# Single-residue swaps in a nanobody against a YraN family protein

Target, a YraN family protein from a Bacteroidota bacterium: MGPYGEALAAAYLRTQGYRLLFQNWRSGPHEIDLIAWHQGELAFIEVRTVSAHAPSPPETSIGPSKQAALHRAIQHFLQENPAYSALPARIDIVAIRLTHPPEVVLLPDAFR

Starting nanobody (VHH): EVQLVESGGGLVQAGGSLRLSCVASGILSDDAILAWYRQPPGNERDWVATIENGITTYADSVKGRFTVSRDNAKNTLYLQMNSLEPEDTATYYCWDLEKQIWGQGTLVTVSS

A model of the two together, with the target as the first chain:
């Protein structure tokens, strides 16, 4: 997950009305690509990039192991930042196919 | 540097009303995401309401009784509290979600 893909996602999300709060949040083994505020909810955002040779549209599915890891990272974030713990929250996925221009798919509230 | 100062707390009988103010010093953008929290005696801080560009969200426990609003010209966030109950007794804080800045709080006591 290169800095380029995360920068593209951040820029795209801003055009969609997201207010970015944290980028590349890390604590111990835990990572969250982007954390934002959008339409009254806290959005935890996973960014996926695929090559320009991958099929269109880019796949947004996340395997069970990655979903579990993301849930653990979110719980840890809320423990460290308790002011956010009571806010309404969701998980979003941004999938990017690295064409010129990039093809971006945003899937809000992708899984719980 | 922004500082937040709450005022308007006091003793009120159940069923009564009270309006809290939170005045920001320094530069606070018109699109800041602002919130009210409360901390009941002996408990953790709980989210009450959020406002962003006139769009408001509320905790279920206060919906229909509390109204958050903002006057950008006065740099002031308000919380109108109606139909107060003893369970609303708490120190009330305002919070800037993006800057993670808290006020010092104002105590509200609701007697039965």
């Amino acid at each position: 997950m290169g800095p380029y893909g995360e920068a593209l996602a951040a820029a795209y999300l801003r055009t969609q009305g997201y207010r970015l709060l944290f980028q590349n949040w890390r604590s111990g083994p835990h990572e969250i690509d982007l954390i934002a505020w959008h339409q009254g909810e806290l959005a935890f955002i996973e960014v996926r990039t695929v090559s320009a040779h991958a099929p269109s549209p880019p796949e947004t599915s996340i395997g069970p192991s990655k979903q579990a890891a993301l849930h653990r990272a979110i719980q840890h974030f809320l423990q460290e930042n308790p002011a956010y713990s009571a806010l309404p929250a969701r998980i979003d996925i941004v999938a990017i196919r690295l064409t010129h221009p990039p093809e971006v798919v945003l899937l809000p509230d992708a899984f719980r | 540097e922004v500082q937040l100062v709450e005022s308007g707390g006091g003793l009120v009988q159940a069923g009564g009303s009270l309006r809290l103010s939170c005045v920001a010093s320094g530069i606070l953008s018109d699109d800041a995401i602002l919130a009210w929290y409360r901390q009941p005696p002996g408990n953790e801080r709980d989210w009450v309401a959020t406002i962003e560009n006139g769009i408001t969200t509320y905790a279920d426990s206060v919906k229909g009784r509390f109204t958050v609003s903002r006057d950008n010209a006065k740099n002031t966030l308000y919380l109108q509290m109606n139909s107060l109950e003893p369970e609303d007794t708490a120190t009330y804080y305002c919070w800037d979600l993006e800057k993670q800045i808290w006020g010092q709080g104002t105590l509200v006591t609701v007697s039965s």

The site spans target strand residues R19, L21 and W37, helical A83 and Y84, and loop residues L87 and P88. The binder's D31, E52 and E98 form salt bridges with R19, while its I33 and L97 lie against W37. Binder Y37, W95 and W102 surround target A83, and binder W47 covers target L87 and P88.

All structures and binding outcomes here are computed predictions, and none has been measured. Numbering is sequential along each chain, not by an antibody scheme. Each variant is compared with the incumbent, the best design so far.

## 1. E to A at position 52

In CDR2, E52 forms a salt bridge with target R19 and a hydrogen bond to target W37. The swap is predicted to make the nanobody bind worse. Alanine keeps only a nonpolar contact with W37, and the binder settles differently, losing the hydrogen bond from its Y37 to the target's A83 backbone. Glutamate probably helps to position the binder.

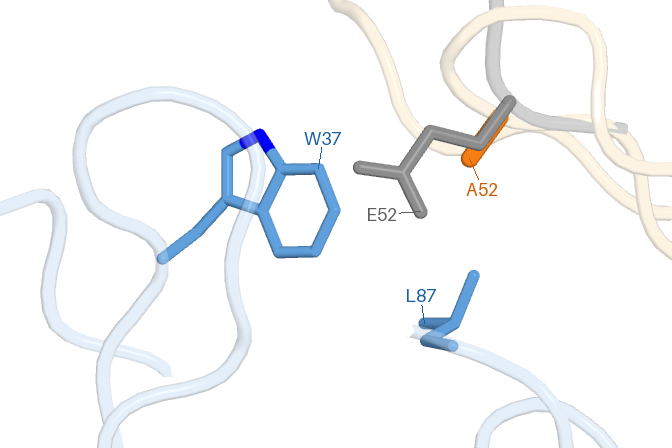
E to A at position 52 near target W37 and L87, with the old binder laid onto the new pose, the old side chain gray, the new one orange and target residues blue. The close-ups each come from a single predicted structure, whose polar contacts are dashed; only those that persist from model to model count as bonds in the text.

## 2. A to E at position 32

A32, in CDR1, only grazes target R19. In the model, the change seems to hurt. Glutamate finds no lasting partner, so placing an acid near an arginine does not ensure a salt bridge. The contacts leave the decline itself unexplained.

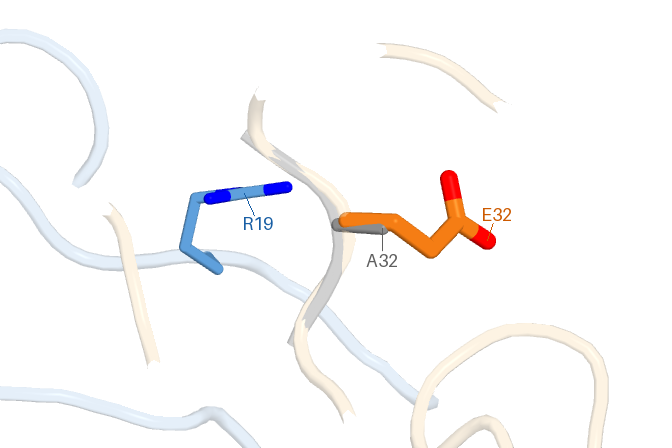
A to E at position 32, with target R19.

## 3. T to Y at position 50

T50, in CDR2, lightly touches target W37 and L87. Tyrosine makes for a worse predicted binder. Its ring rests against W37, but binder L97 loses its packing against target Y84, suggesting that the bulk disturbs the fit elsewhere.

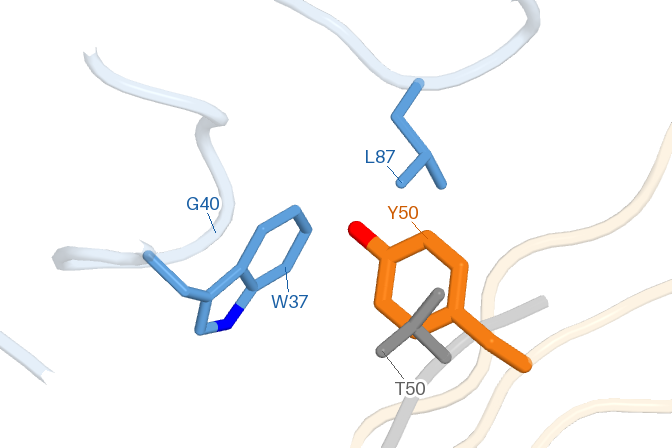
T to Y at position 50, with target W37, G40 and L87.

## 4. Q to V at position 100

Q100, in CDR3, brushes target F22 and Y84. When introduced here, valine impairs predicted binding. Only a faint contact with Y84 remains, perhaps because the short, branched side chain cannot reach F22.

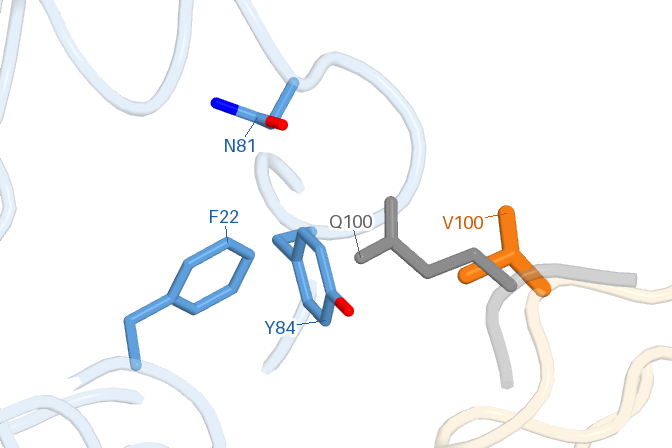
Q to V at position 100, with target F22, N81 and Y84.

## 5. E to F at position 52

This swap replaces the glutamate that bonds to target R19 and W37. The nanobody is predicted to bind far worse. No reliable arrangement of the complex emerges, so new contacts cannot be assigned. A rigid, uncharged ring may be a poor fit beside R19.

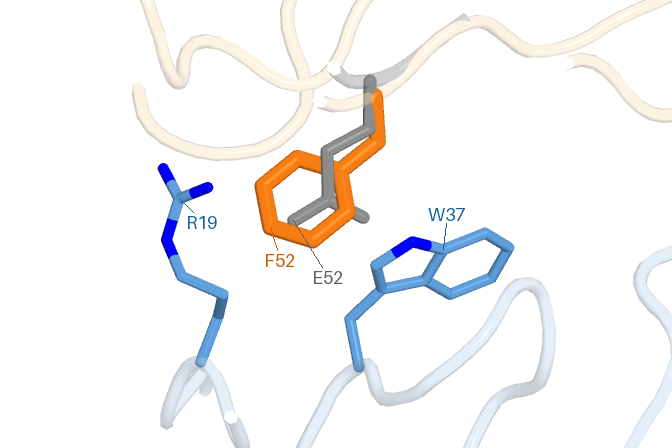
E to F at position 52 near target R19 and W37, with the variant laid onto the earlier design's pose.

## 6. W to Y at position 95

W95, in CDR3, lies against target A83 and Y84. The change seems to help predicted binding, and this variant becomes the incumbent. Tyrosine keeps both contacts and adds a hydrogen bond to Y84. Binder E98 and Q100 settle against target R19 and F22, respectively, although binder L97 loses contact with target L21. The smaller ring probably fits better beside the helix.

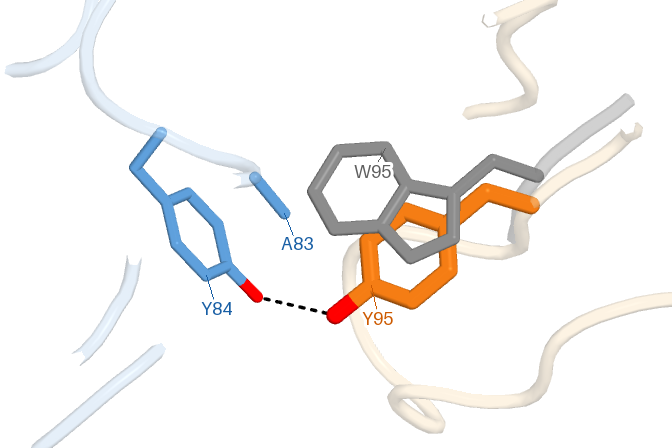
W to Y at position 95, with target A83 and Y84.

## 7. Y to S at position 95

Y95 rests against target A83 and Y84 and hydrogen-bonds to the latter. Serine makes for a worse binder in the model. It has no persistent target contact, and the packing just gained by binder E98 and Q100 disappears. A hydroxyl on so short a side chain apparently cannot stand in for the ring.

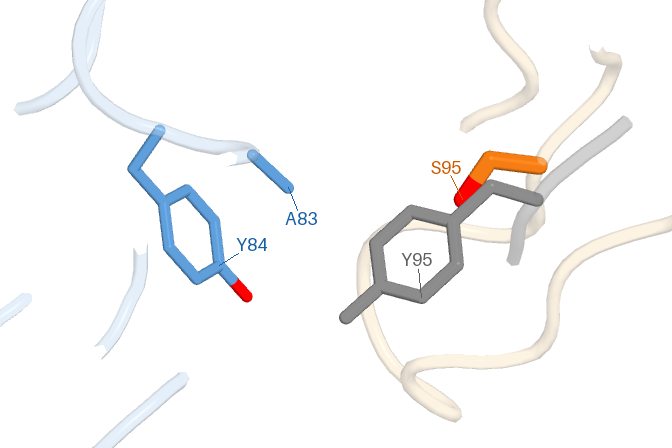
Y to S at position 95, with target A83 and Y84.

## 8. Y to R at position 95

Arginine replaces the same tyrosine next to target A83 and Y84. It impairs predicted binding. The new side chain only skims both residues, while binder E98 and Q100 lose their packing against target L21 and F22. A flexible, charged group likely suits this largely nonpolar patch poorly.

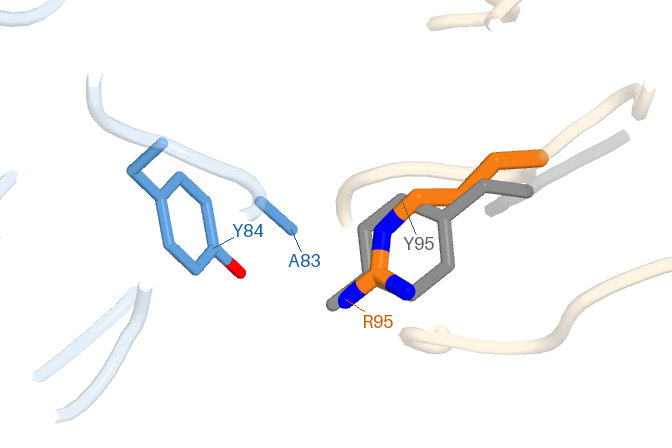
Y to R at position 95, with target A83 and Y84.

## 9. T to S at position 50

In the incumbent, T50 sits against target W37. With serine, the nanobody is predicted to bind about the same, and threonine stays. The W37 contact survives, so the methyl group seems dispensable. New contacts from binder I55 and T57 to target Q39 and G40 may offset packing lost by binder E98 and Q100.

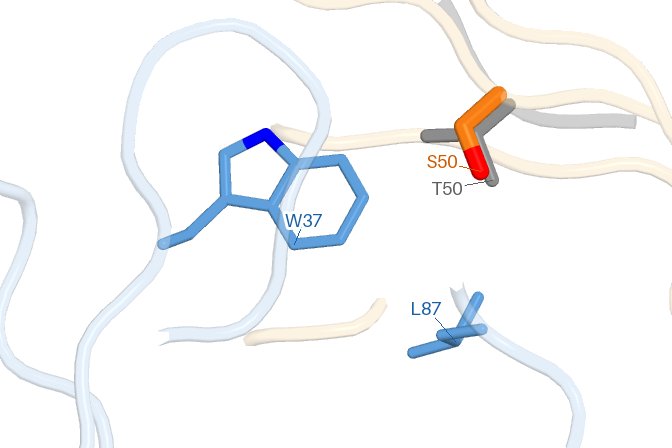
T to S at position 50, with target W37 and L87.

## 10. Y to I at position 95

This swap removes the ring and hydroxyl that meet target A83 and Y84. It seems to do little to predicted binding, and tyrosine is retained. Isoleucine lies against A83 alone, and binder Q100 trades its contact with target F22 for a hydrogen bond to target N81. Firm nonpolar contact with A83 may therefore matter more than the bond to Y84.

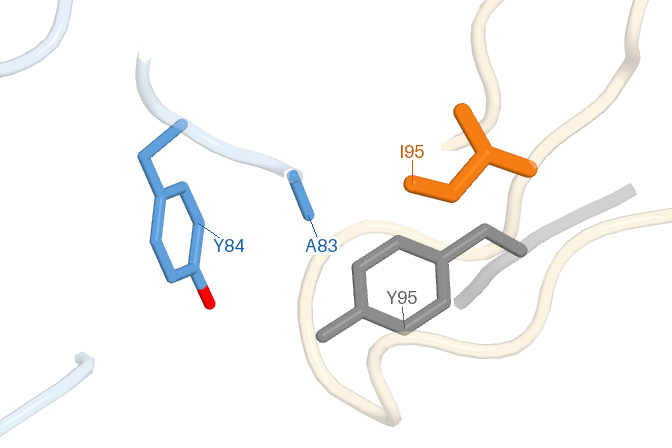
Y to I at position 95, with target A83 and Y84.

## 11. Y to H at position 95

Histidine takes the place of the tyrosine facing target A83 and Y84. It makes for a worse predicted binder. Its ring scarcely reaches A83, and binder Q100 leaves target F22 while gaining a hydrogen bond to Y84. This smaller, more polar ring probably covers the helix too poorly.

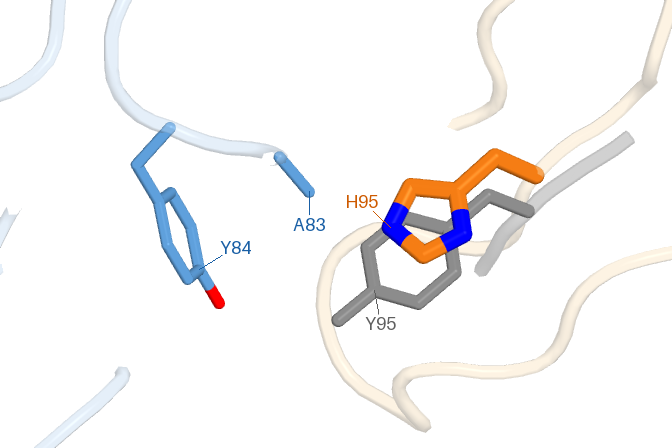
Y to H at position 95, with target A83 and Y84.

## 12. I to V at position 33

I33, in CDR1, nestles against target R19 and W37. Valine improves predicted binding and joins Y95 in the incumbent. It keeps both contacts, while binder I55 reaches target Q39 and binder T57 hydrogen-bonds to the target's G40 backbone. Binder E52 exchanges its polar bonds to R19 and W37 for packing, and binder L97 leaves W37. Removing one carbon may let CDR2 seat more closely.

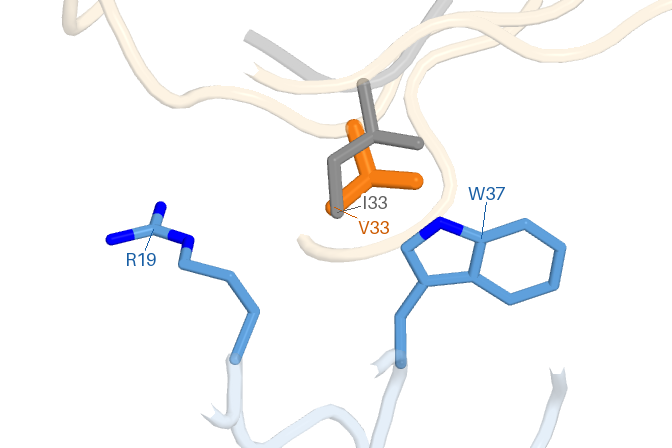
I to V at position 33, with target R19 and W37.

## 13. E to D at position 52

E52 now lies along target R19 and W37. Aspartate is predicted to make the nanobody bind far worse. It touches and hydrogen-bonds to W37 but no longer meets R19. Binder T57 loses its bond to target G40, and binder L97 shifts from target L21 to W37. Since the charge is unchanged, glutamate's length appears important.

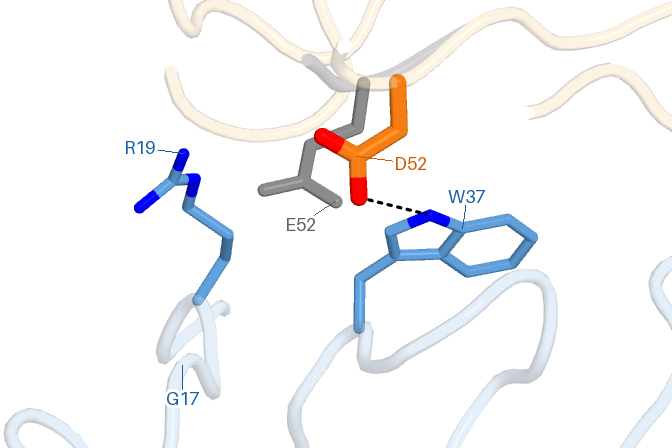
E to D at position 52, with target G17, R19 and W37.

## 14. Y to W at position 95

This swap restores the starting residue, now alongside V33, in place of the tyrosine contacting target A83 and Y84. In the model, it seems to hurt greatly. Tryptophan touches both residues but lacks the hydrogen bond. Binder E52 regains its polar bonds, while binder I55 and T57 lose target Q39 and G40. The larger ring may prevent the seating that valine allows.

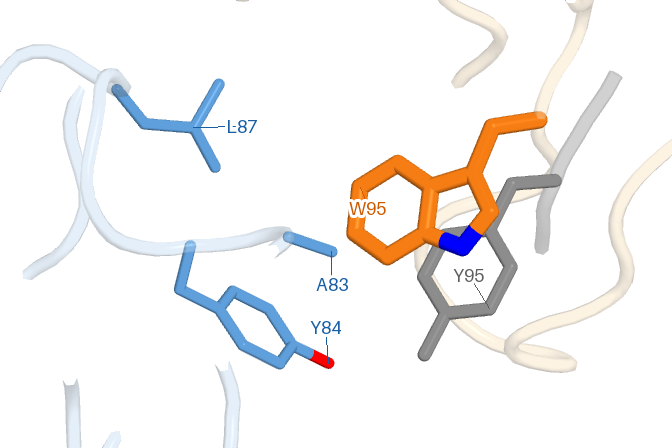
Y to W at position 95, with target A83, Y84 and L87.

## 15. E to Q at position 98

E98, in CDR3, forms a salt bridge with target R19 and rests against target L21. Glutamine makes for a better predicted binder and is carried forward. It keeps the L21 contact and gives up the salt bridge, so the contacts alone do not explain the gain. A neutral amide may be easier to bury beside leucine.

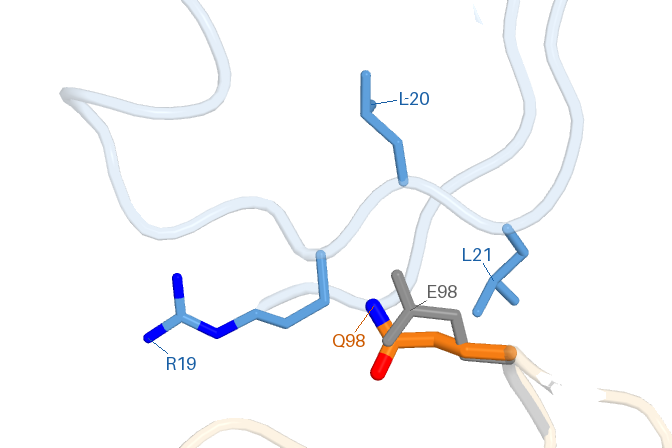
E to Q at position 98, with target R19, L20 and L21.

## 16. D to T at position 31

D31, in CDR1, lies against target R19 and forms a salt bridge with it. Threonine has essentially no effect on predicted binding, and aspartate stays. The packing persists without the charge, suggesting that this salt bridge adds little.

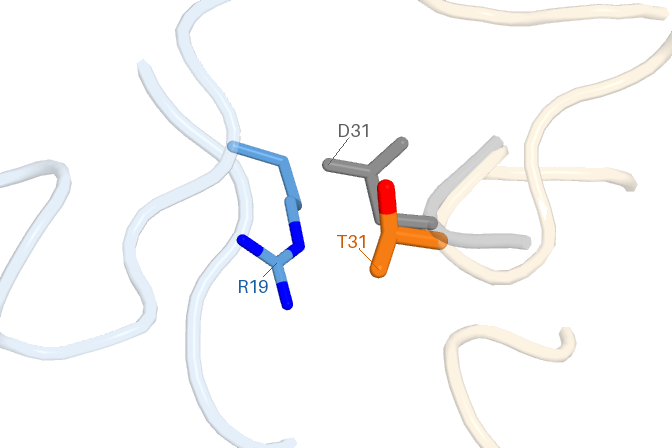
D to T at position 31, with target R19.

## 17. Q to E at position 100

Q100 rests against target F22. With glutamate, the nanobody is predicted to bind about the same, and glutamine stays. The similarly shaped side chain keeps the F22 contact, so reach probably matters more than charge here.

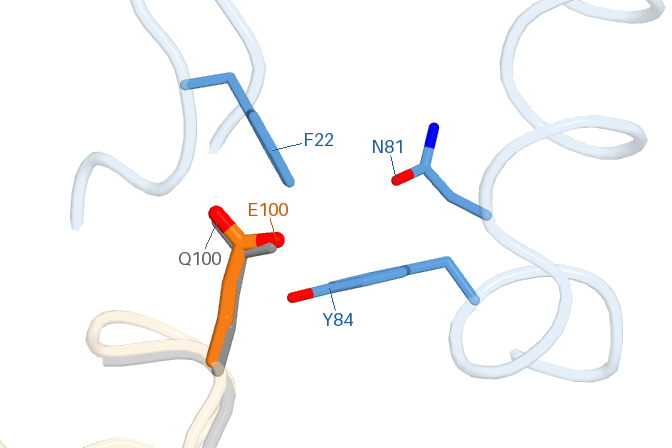
Q to E at position 100, with target F22, N81 and Y84.

## What the predictions favor

The best design is variant 15, which combines V33, Y95 and Q98. It is predicted to bind far better than the starting nanobody, with a confidently modelled interface.

Final sequence: EVQLVESGGGLVQAGGSLRLSCVASGILSDDAVLAWYRQPPGNERDWVATIENGITTYADSVKGRFTVSRDNAKNTLYLQMNSLEPEDTATYYCYDLQKQIWGQGTLVTVSS

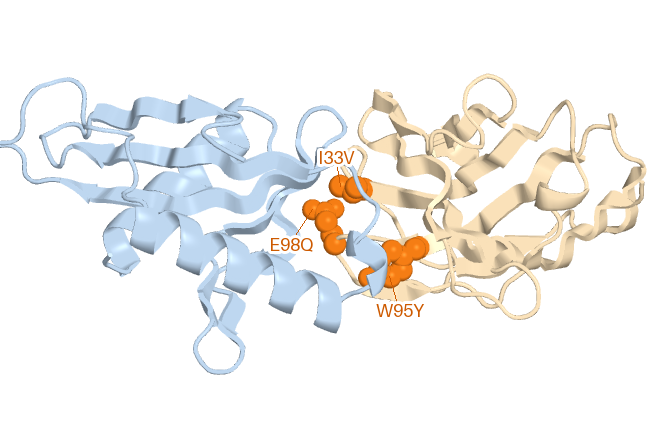
The whole final complex, with the target pale blue, the binder pale orange and side chains that differ from the start as orange spheres.

At the target's A83 and Y84, the predictions favor a mid-sized, largely hydrophobic side chain at binder position 95: tyrosine, with isoleucine about equal. Binder Y37, L97 and W102 also hold this helix, and binder W47 covers the adjoining loop, though these four were never varied.

Around the target's R19 and W37, they favor valine at binder position 33, threonine or serine at 50, and glutamate at 52, which forms a salt bridge with R19 in the final model. Other acids appear less useful: binder position 31 tolerates threonine, and 98 does better with glutamine beside target L21. Target F22 suits glutamine or glutamate at binder position 100.

The swaps to avoid in the binder are glutamate at 32, tyrosine at 50, alanine, phenylalanine or aspartate at 52, serine, arginine, histidine or tryptophan at 95, and valine at 100. Overall, the predictions reward well-fitted side chains more than added bulk or extra salt bridges.